Engineer: A phenylalanine ends the target chain, offering both an aromatic ring and a terminal carboxylate. The target is a DUF5678 domain-containing protein from a Candidatus Pacearchaeota archaeon, and the binder is a nanobody, numbered sequentially.

Target: MSSQNLQLSNEISEFEEDSKWFYENVSLLRKKNFIGKFVAIKNKEVIASGVDFNMVVKEVESKGRNPAYIVIEYVYPEGTIILF

Starting nanobody: AVQLQASGGGFVQPGGSLRLSCAASGFTSGILKIGWFRQAPGKEREFVSYIRIQGGGTYYEDSVKGRFTISRDNSKNTVYLQMNSLRAEDTATYYCAAKVWDPERPYLPVYWGQGTQVTVSS

Co-folded model of the target and the binder:
Amino acid sequence: MSSQNLQLSNEISEFEEDSKWFYENVSLLRKKNFIGKFVAIKNKEVIASGVDFNMVVKEVESKGRNPAYIVIEYVYPEGTIILF
Amino acid sequence: AVQLQASGGGFVQPGGSLRLSCAASGFTSGILKIGWFRQAPGKEREFVSYIRIQGGGTYYEDSVKGRFTISRDNSKNTVYLQMNSLRAEDTATYYCAAKVWDPERPYLPVYWGQGTQVTVSS
Repeated sequence: MSSQNLQLSNEISEFEEDSKWFYENVSLLRKKNFIGKFVAIKNKEVIASGVDFNMVVKEVESKGRNPAYIVIEYVYPEGTIILF
Repeated sequence: AVQLQASGGGFVQPGGSLRLSCAASGFTSGILKIGWFRQAPGKEREFVSYIRIQGGGTYYEDSVKGRFTISRDNSKNTVYLQMNSLRAEDTATYYCAAKVWDPERPYLPVYWGQGTQVTVSS
């Protein structure tokens, strides 16, 4: 596996871990006043947030990260059925 | 009109493989992710997997990890679910769904395709 392919494989695995963390911790995110916002998550931490998806993407870029490999999810109010 | 077309279901023996396709058309707003769900008779619809359109990040329900692979064909906005090592408990109607971001609809609407039947039987 080339060095580039190994790095891409690690980013995909980290994306899966951060996605799982998001779904497991929605209650915590609601308590931290993220309801109604998109959150960008890396290494199980919120690194950007906002009400507009495109603005969160730009904030992730400004931090030197590729938003295509960063978990960005919407924090729904309590009582919302979240399918995925 | 927005459409999701799921196809590729069929009959297969345990240990066999199938490949499902989900073709998306008519979306004017950005699709954030496309996922697969399944429903066995008398059961609730359950999440299987999704792929994020930007970047290709994937997520899987624990029971299918290592056996199912979700992937995407960039040129046709088509998502695939490769199902290997199939078991009787994978028998279900499989549905694809798209989660869409639309600035006029902040709750991220989900659009559903019609199902395709997967039957794993000796």

Analyst: That residue, target Phe84, lies among side chains from the nanobody's framework and its binding loops, CDR1 to CDR3. Structures and binding changes alike are computed, not measured, reflecting how a structure prediction model rates each interface.

Engineer: What does T58F/Y59N do in CDR2?

Analyst: Binder Thr58 grazes target Phe15 and Glu16, while Tyr59 rests on the target helix at Ser19, Lys20 and Tyr23. The mutant is predicted to weaken binding. Its pose is uncertain, and either added bulk or lost helix coverage could be responsible.

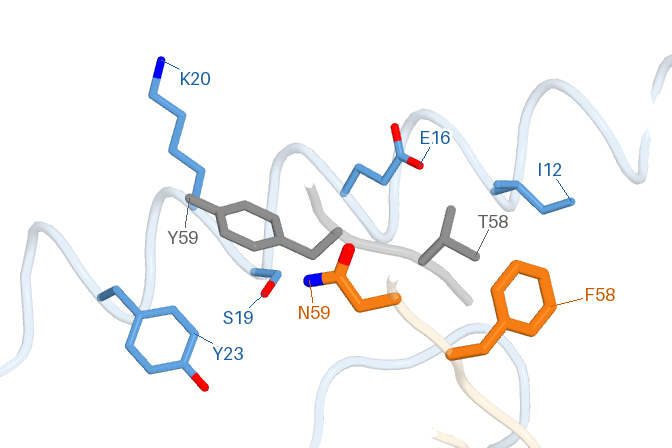
T58F/Y59N near target Glu16, Ser19, Lys20 and Tyr23, with old side chains gray, new ones orange and target residues blue. In every panel, a dashed line is a polar contact in that particular model; a bond that most other predictions lack is treated as absent in the text.

Engineer: And R52N, in the same loop?

Analyst: Binder Arg52 touches target Phe15 and hydrogen-bonds to the backbone of Pro67, Ala68 and Ile70. This substitution is predicted to impair binding severely. No reliable pose emerges; asparagine is probably too short to reach that backbone.

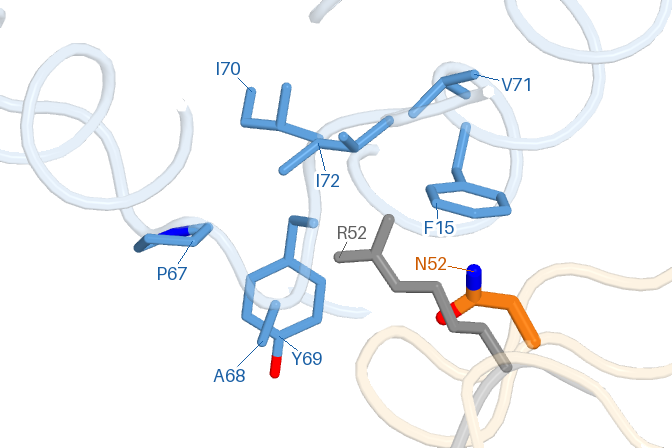
R52N beside target Phe15, Pro67, Ala68 and Ile70.

Engineer: What about Y50I/Y59N?

Analyst: Tyr50 in CDR2 hydrogen-bonds to target Ser19 and contacts Tyr23 and Phe84, while binder Tyr59 covers the helix. Replacing both is predicted to be very harmful. The placement is unclear, but removing both rings may leave that helix poorly covered.

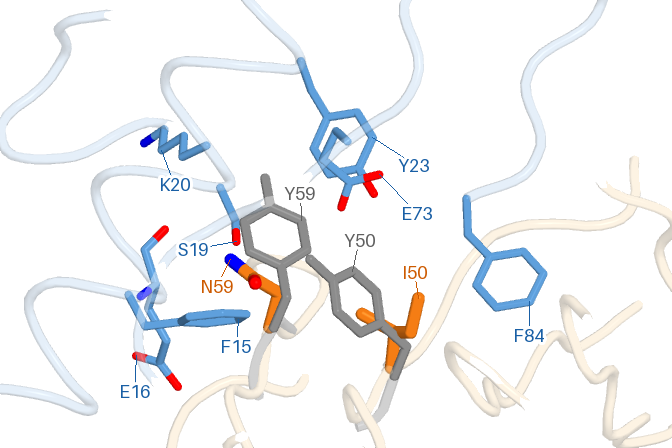
Y50I/Y59N overlaid on the earlier pose, near target Ser19, Tyr23 and Phe84.

Engineer: How does P106N fare in CDR3?

Analyst: The backbone of binder Pro106 hydrogen-bonds to target Tyr74. The substitution is predicted to improve binding, and this mutant becomes the working design. Asparagine only brushes target Val51 and Asp52, and some contacts elsewhere shift or vanish, so contacts don't explain the gain. Removing proline may relax the loop.

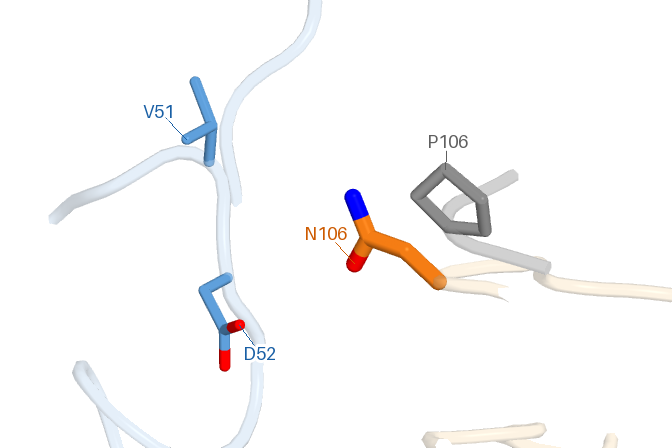
P106N near target Val51 and Asp52, with the old binder overlaid on the new pose.

Engineer: From there, what about R52S/A98R?

Analyst: Binder Arg52 holds the target backbone at Pro67 and Ile70, and Ala98 in CDR3 skims target Phe84. The pair is predicted to weaken binding greatly, leaving no dependable pose. Lost reach at 52 and crowding at 98 are both plausible.

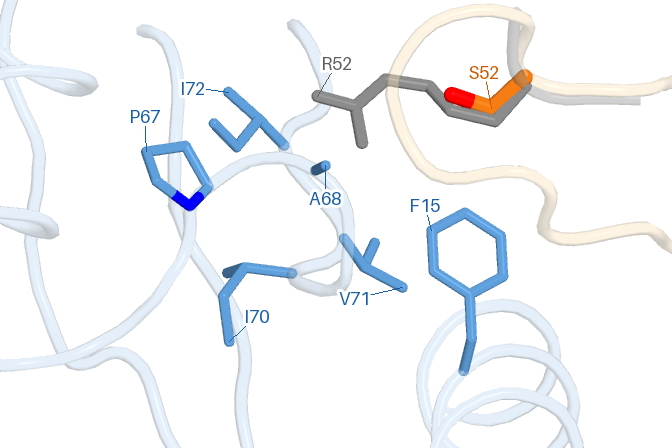
R52S overlaid on the earlier pose, near target Phe15, Pro67 and Ile70.

Engineer: And N106E?

Analyst: Binder Asn106 sits at the edge of target Val51 and Asp52. Glutamate there is predicted to be very harmful. The complex is unresolved, though repulsion from target Asp52 is a reasonable guess.

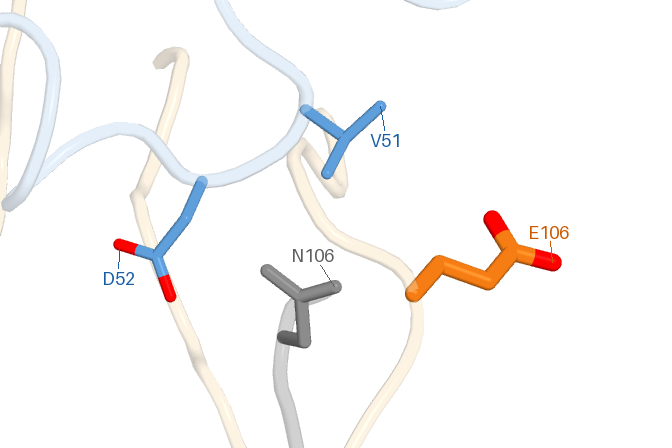
N106E overlaid on the earlier pose, beside target Val51 and Asp52.

Engineer: What happens with L108V?

Analyst: Leu108 in CDR3 leans on target Phe38 and Tyr74. Valine is predicted to strengthen binding and joins the working design. It keeps those contacts, adds target Tyr76 and hydrogen-bonds to it through its own backbone. A shorter, beta-branched side chain may let the loop settle against the target's strands.

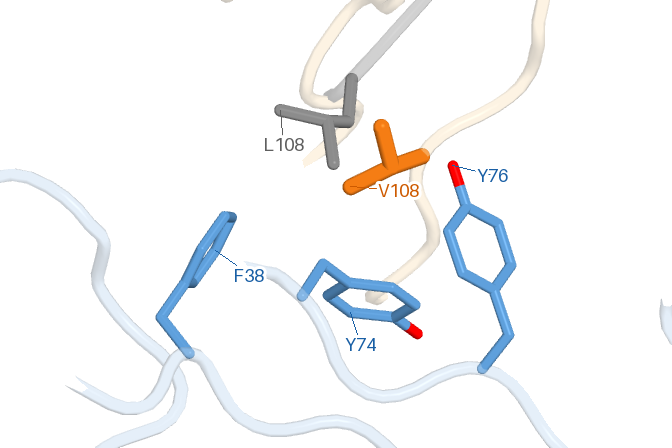
L108V among target Phe38, Tyr74 and Tyr76.

Engineer: And an aromatic there, V108F?

Analyst: Binder Val108 nestles among target Phe38, Tyr74 and Tyr76. The substitution is predicted to impair binding. The new ring keeps only target Phe38, and the backbone hydrogen bond goes, suggesting that bulk pushes the loop away.

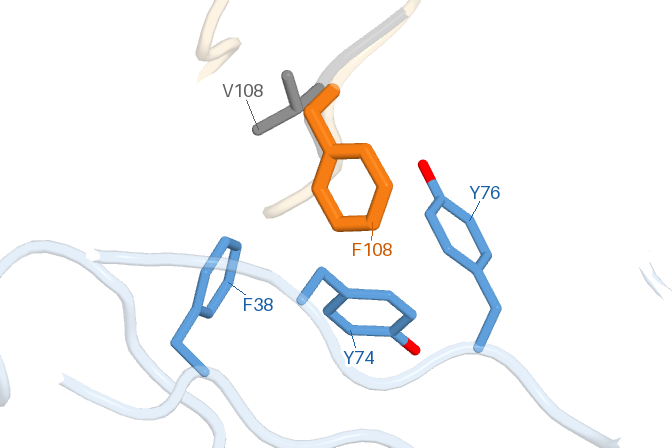
V108F near target Phe38, Tyr74 and Tyr76, with the old binder overlaid on the new pose.

Engineer: Back in CDR2, what does Y50M/R52W do?

Analyst: Binder Tyr50 now contacts just target Phe84, while Arg52 meets the target's Phe15 and Pro67 loop. This mutant is predicted to weaken binding sharply. It has no trustworthy pose; tryptophan probably cannot reproduce arginine's hydrogen bonds, though methionine may contribute too.

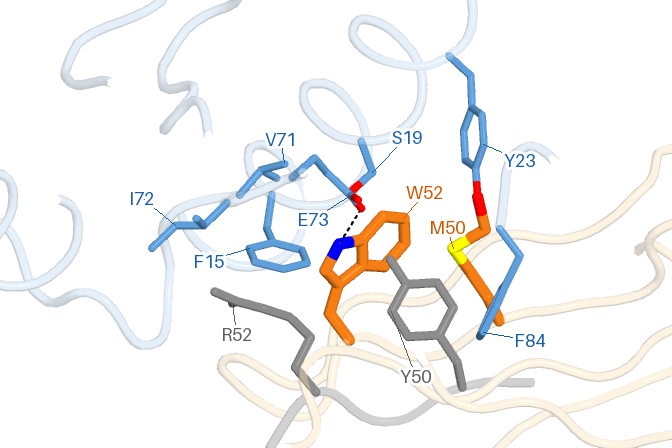
Y50M/R52W near target Phe15, Ser19, Tyr23 and Phe84.

Engineer: How about N106V/Y107M in CDR3?

Analyst: In the working design, Asn106 hydrogen-bonds to target Gly36 and Tyr74, and Tyr107 lies against target Tyr74 and Tyr76. The pair is predicted to be harmful. Both replacements merely graze target Tyr74, so lost hydrogen bonding, lost aromatic contact or both may matter.

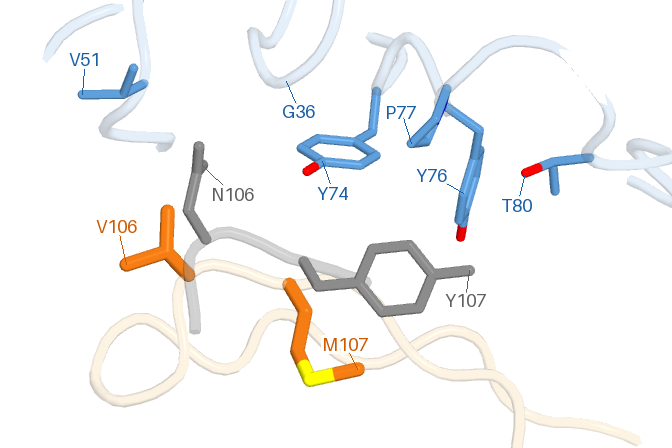
N106V/Y107M near target Gly36, Tyr74 and Tyr76.

Engineer: And W101S?

Analyst: Trp101 in CDR3 covers target Phe38, Asp52 and Phe53. Serine is predicted to impair binding severely. The binder cannot be placed with confidence; serine may be too small to engage this patch.

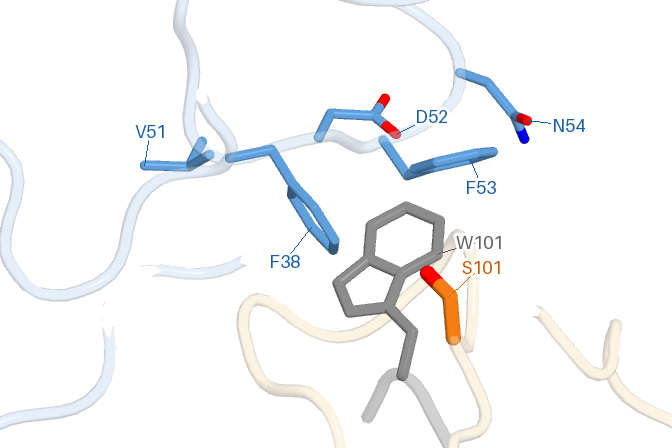
W101S beside target Phe38, Asp52 and Phe53.

Engineer: What comes of A98G/V110P?

Analyst: Both CDR3 residues touch target Phe84, Ala98 only lightly. Changing them is predicted to be very harmful, with no settled pose. Glycine loosens a backbone and proline removes an amide hydrogen, so either might distort the pocket for that ring.

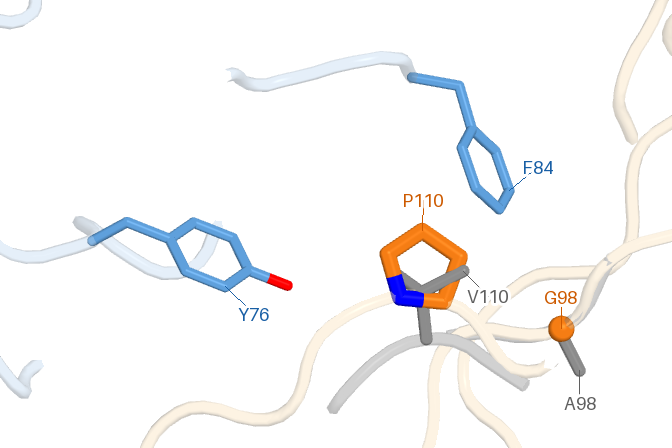
A98G/V110P overlaid on the earlier pose, near target Tyr76 and Phe84.

Engineer: And Y50P alone?

Analyst: Binder Tyr50 also borders target Phe84. Proline is predicted to weaken binding greatly. The arrangement is uncertain, but proline may both remove a pocket wall and disrupt the strand leading into CDR2.

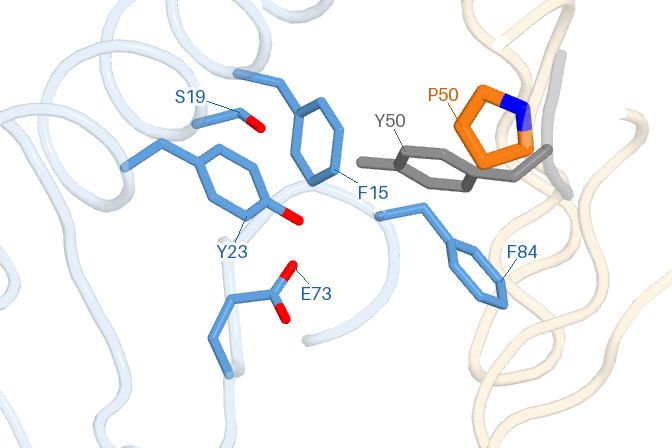
Y50P overlaid on the earlier pose, near target Ser19, Tyr23 and Phe84.

Engineer: What about I53W/G57I?

Analyst: Neither CDR2 residue touches the target consistently. The pair is predicted to improve binding and enters the working design. Ile57 reaches target Phe15 and Tyr69, while Trp53 finds no lasting partner. The added hydrophobic contact is a plausible cause, though neither substitution is isolated.

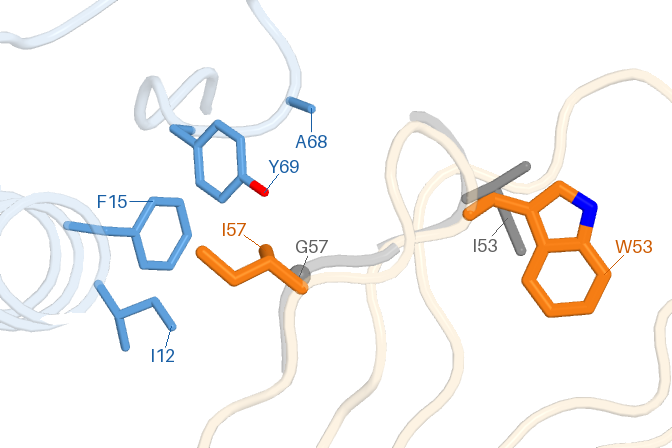
I53W/G57I with target Ile12, Phe15, Ala68 and Tyr69.

Engineer: How does W101Y/N106G compare?

Analyst: Binder Trp101 spans target Phe38, Asp52 and Phe53, and Asn106's backbone bonds to target Tyr74. The mutant is predicted to impair binding heavily. Tyrosine stays against both target rings and hydrogen-bonds to target Phe53's backbone but leaves Asp52, while glycine loses the Tyr74 bond. Either loss could contribute.

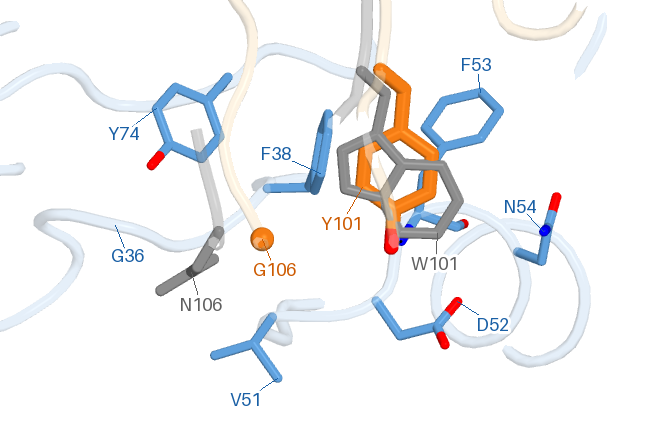
W101Y/N106G near target Phe38, Asp52, Phe53 and Tyr74.

Engineer: And I57G/N106G?

Analyst: Binder Ile57 contacts target Phe15 and Tyr69, and Asn106 has that same backbone bond. This pair is predicted to weaken binding. The glycines make only glancing contact, and binder Tyr107 leaves target Tyr74 and Tyr76, perhaps because CDR3 grows too flexible.

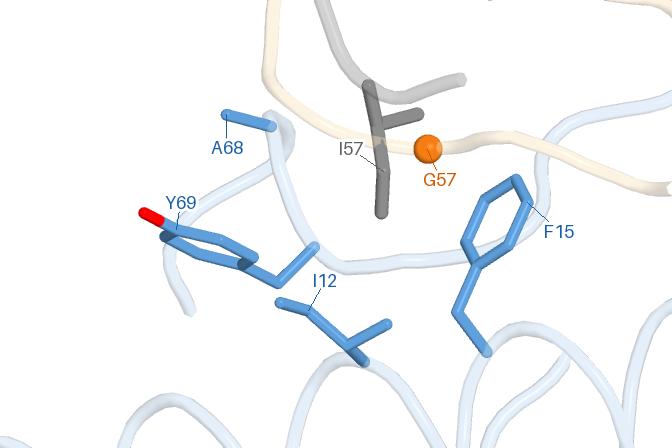
I57G near target Phe15, Ala68 and Tyr69.

Engineer: What does R52K/Q54L do?

Analyst: In CDR2, Arg52 meets target Phe15 and the backbone of Pro67 and Ile70, while Gln54 touches target Val57. The pair is predicted to be helpful, and the working design takes both. Lysine keeps arginine's contacts and also bonds to target Ala68's backbone; leucine spans target Val57 and Pro67. A long cationic donor and a nonpolar neighbor seem to suit this loop, though their shares are unknown.

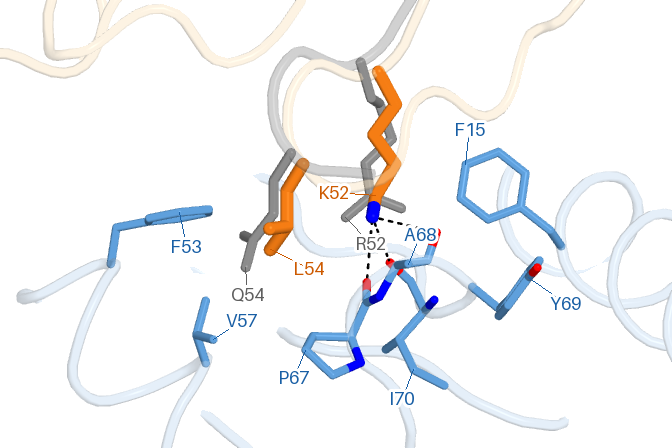
R52K/Q54L near target Phe15, Val57, Pro67, Ala68 and Ile70.

Engineer: What about K33I/V108M?

Analyst: Lys33 in CDR1 forms a salt bridge with target Glu73 and touches Phe84, while binder Val108 sits among target Phe38, Tyr74 and Tyr76. The mutant is predicted to weaken binding greatly. No convincing pose emerges; the lost charge pair or the longer side chain at 108 could be responsible.

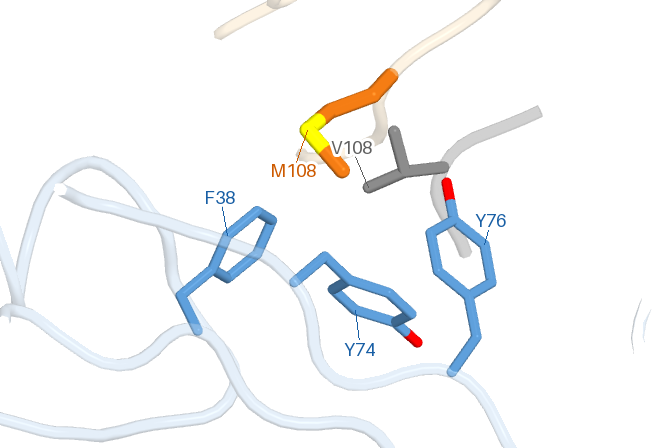
V108M near target Phe38, Tyr74 and Tyr76.

Engineer: And W101N?

Analyst: Binder Trp101 still covers target Phe38, Asp52 and Phe53. Asparagine is predicted to be harmless, with about the same binding, and the working design keeps tryptophan. With asparagine, only the target Phe38 contact survives. The contacts don't explain why it is tolerated when serine, in an earlier background, is not.

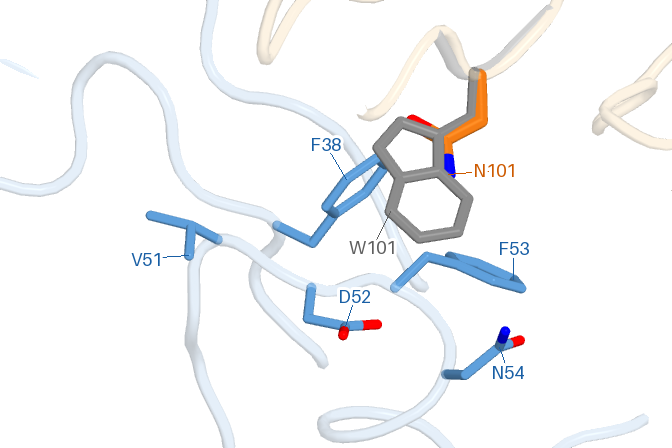
W101N beside target Phe38, Asp52 and Phe53.

Engineer: Which design is best overall?

Analyst: The working design, carrying R52K/I53W/Q54L/G57I/P106N/L108V. It is predicted to bind far better than the start, with a confidently modelled interface.

Final nanobody: AVQLQASGGGFVQPGGSLRLSCAASGFTSGILKIGWFRQAPGKEREFVSYIKWLGGITYYEDSVKGRFTISRDNSKNTVYLQMNSLRAEDTATYYCAAKVWDPERNYVPVYWGQGTQVTVSS

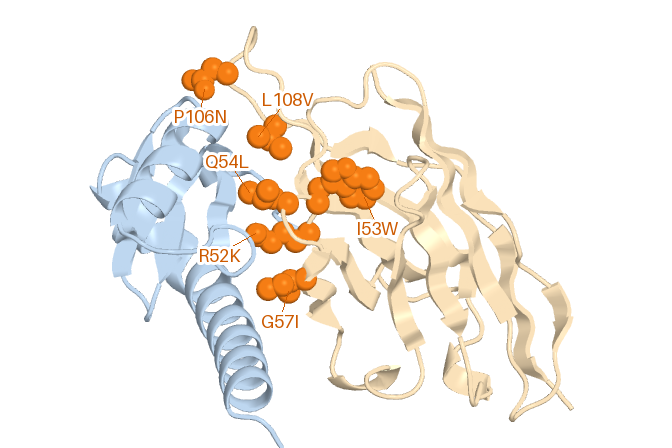
The final complex, with the target pale blue, the binder pale orange and changed side chains as orange spheres.

Engineer: What does this target want from a binder?

Analyst: The predictions favor enclosing target Phe84 with binder Phe37, Phe47, Tyr50 and Val110, while binder Lys33 and Lys99 pair with target Glu73. In CDR2 they favor a long, positive donor at 52 and hydrophobic side chains at 54 and 57. In CDR3 they favor Asn106, Tyr107 and a compact Val108, with tryptophan or asparagine at 101. They disfavor short residues at 52, proline at 50, serine at 101, glutamate at 106 and bulk at 108.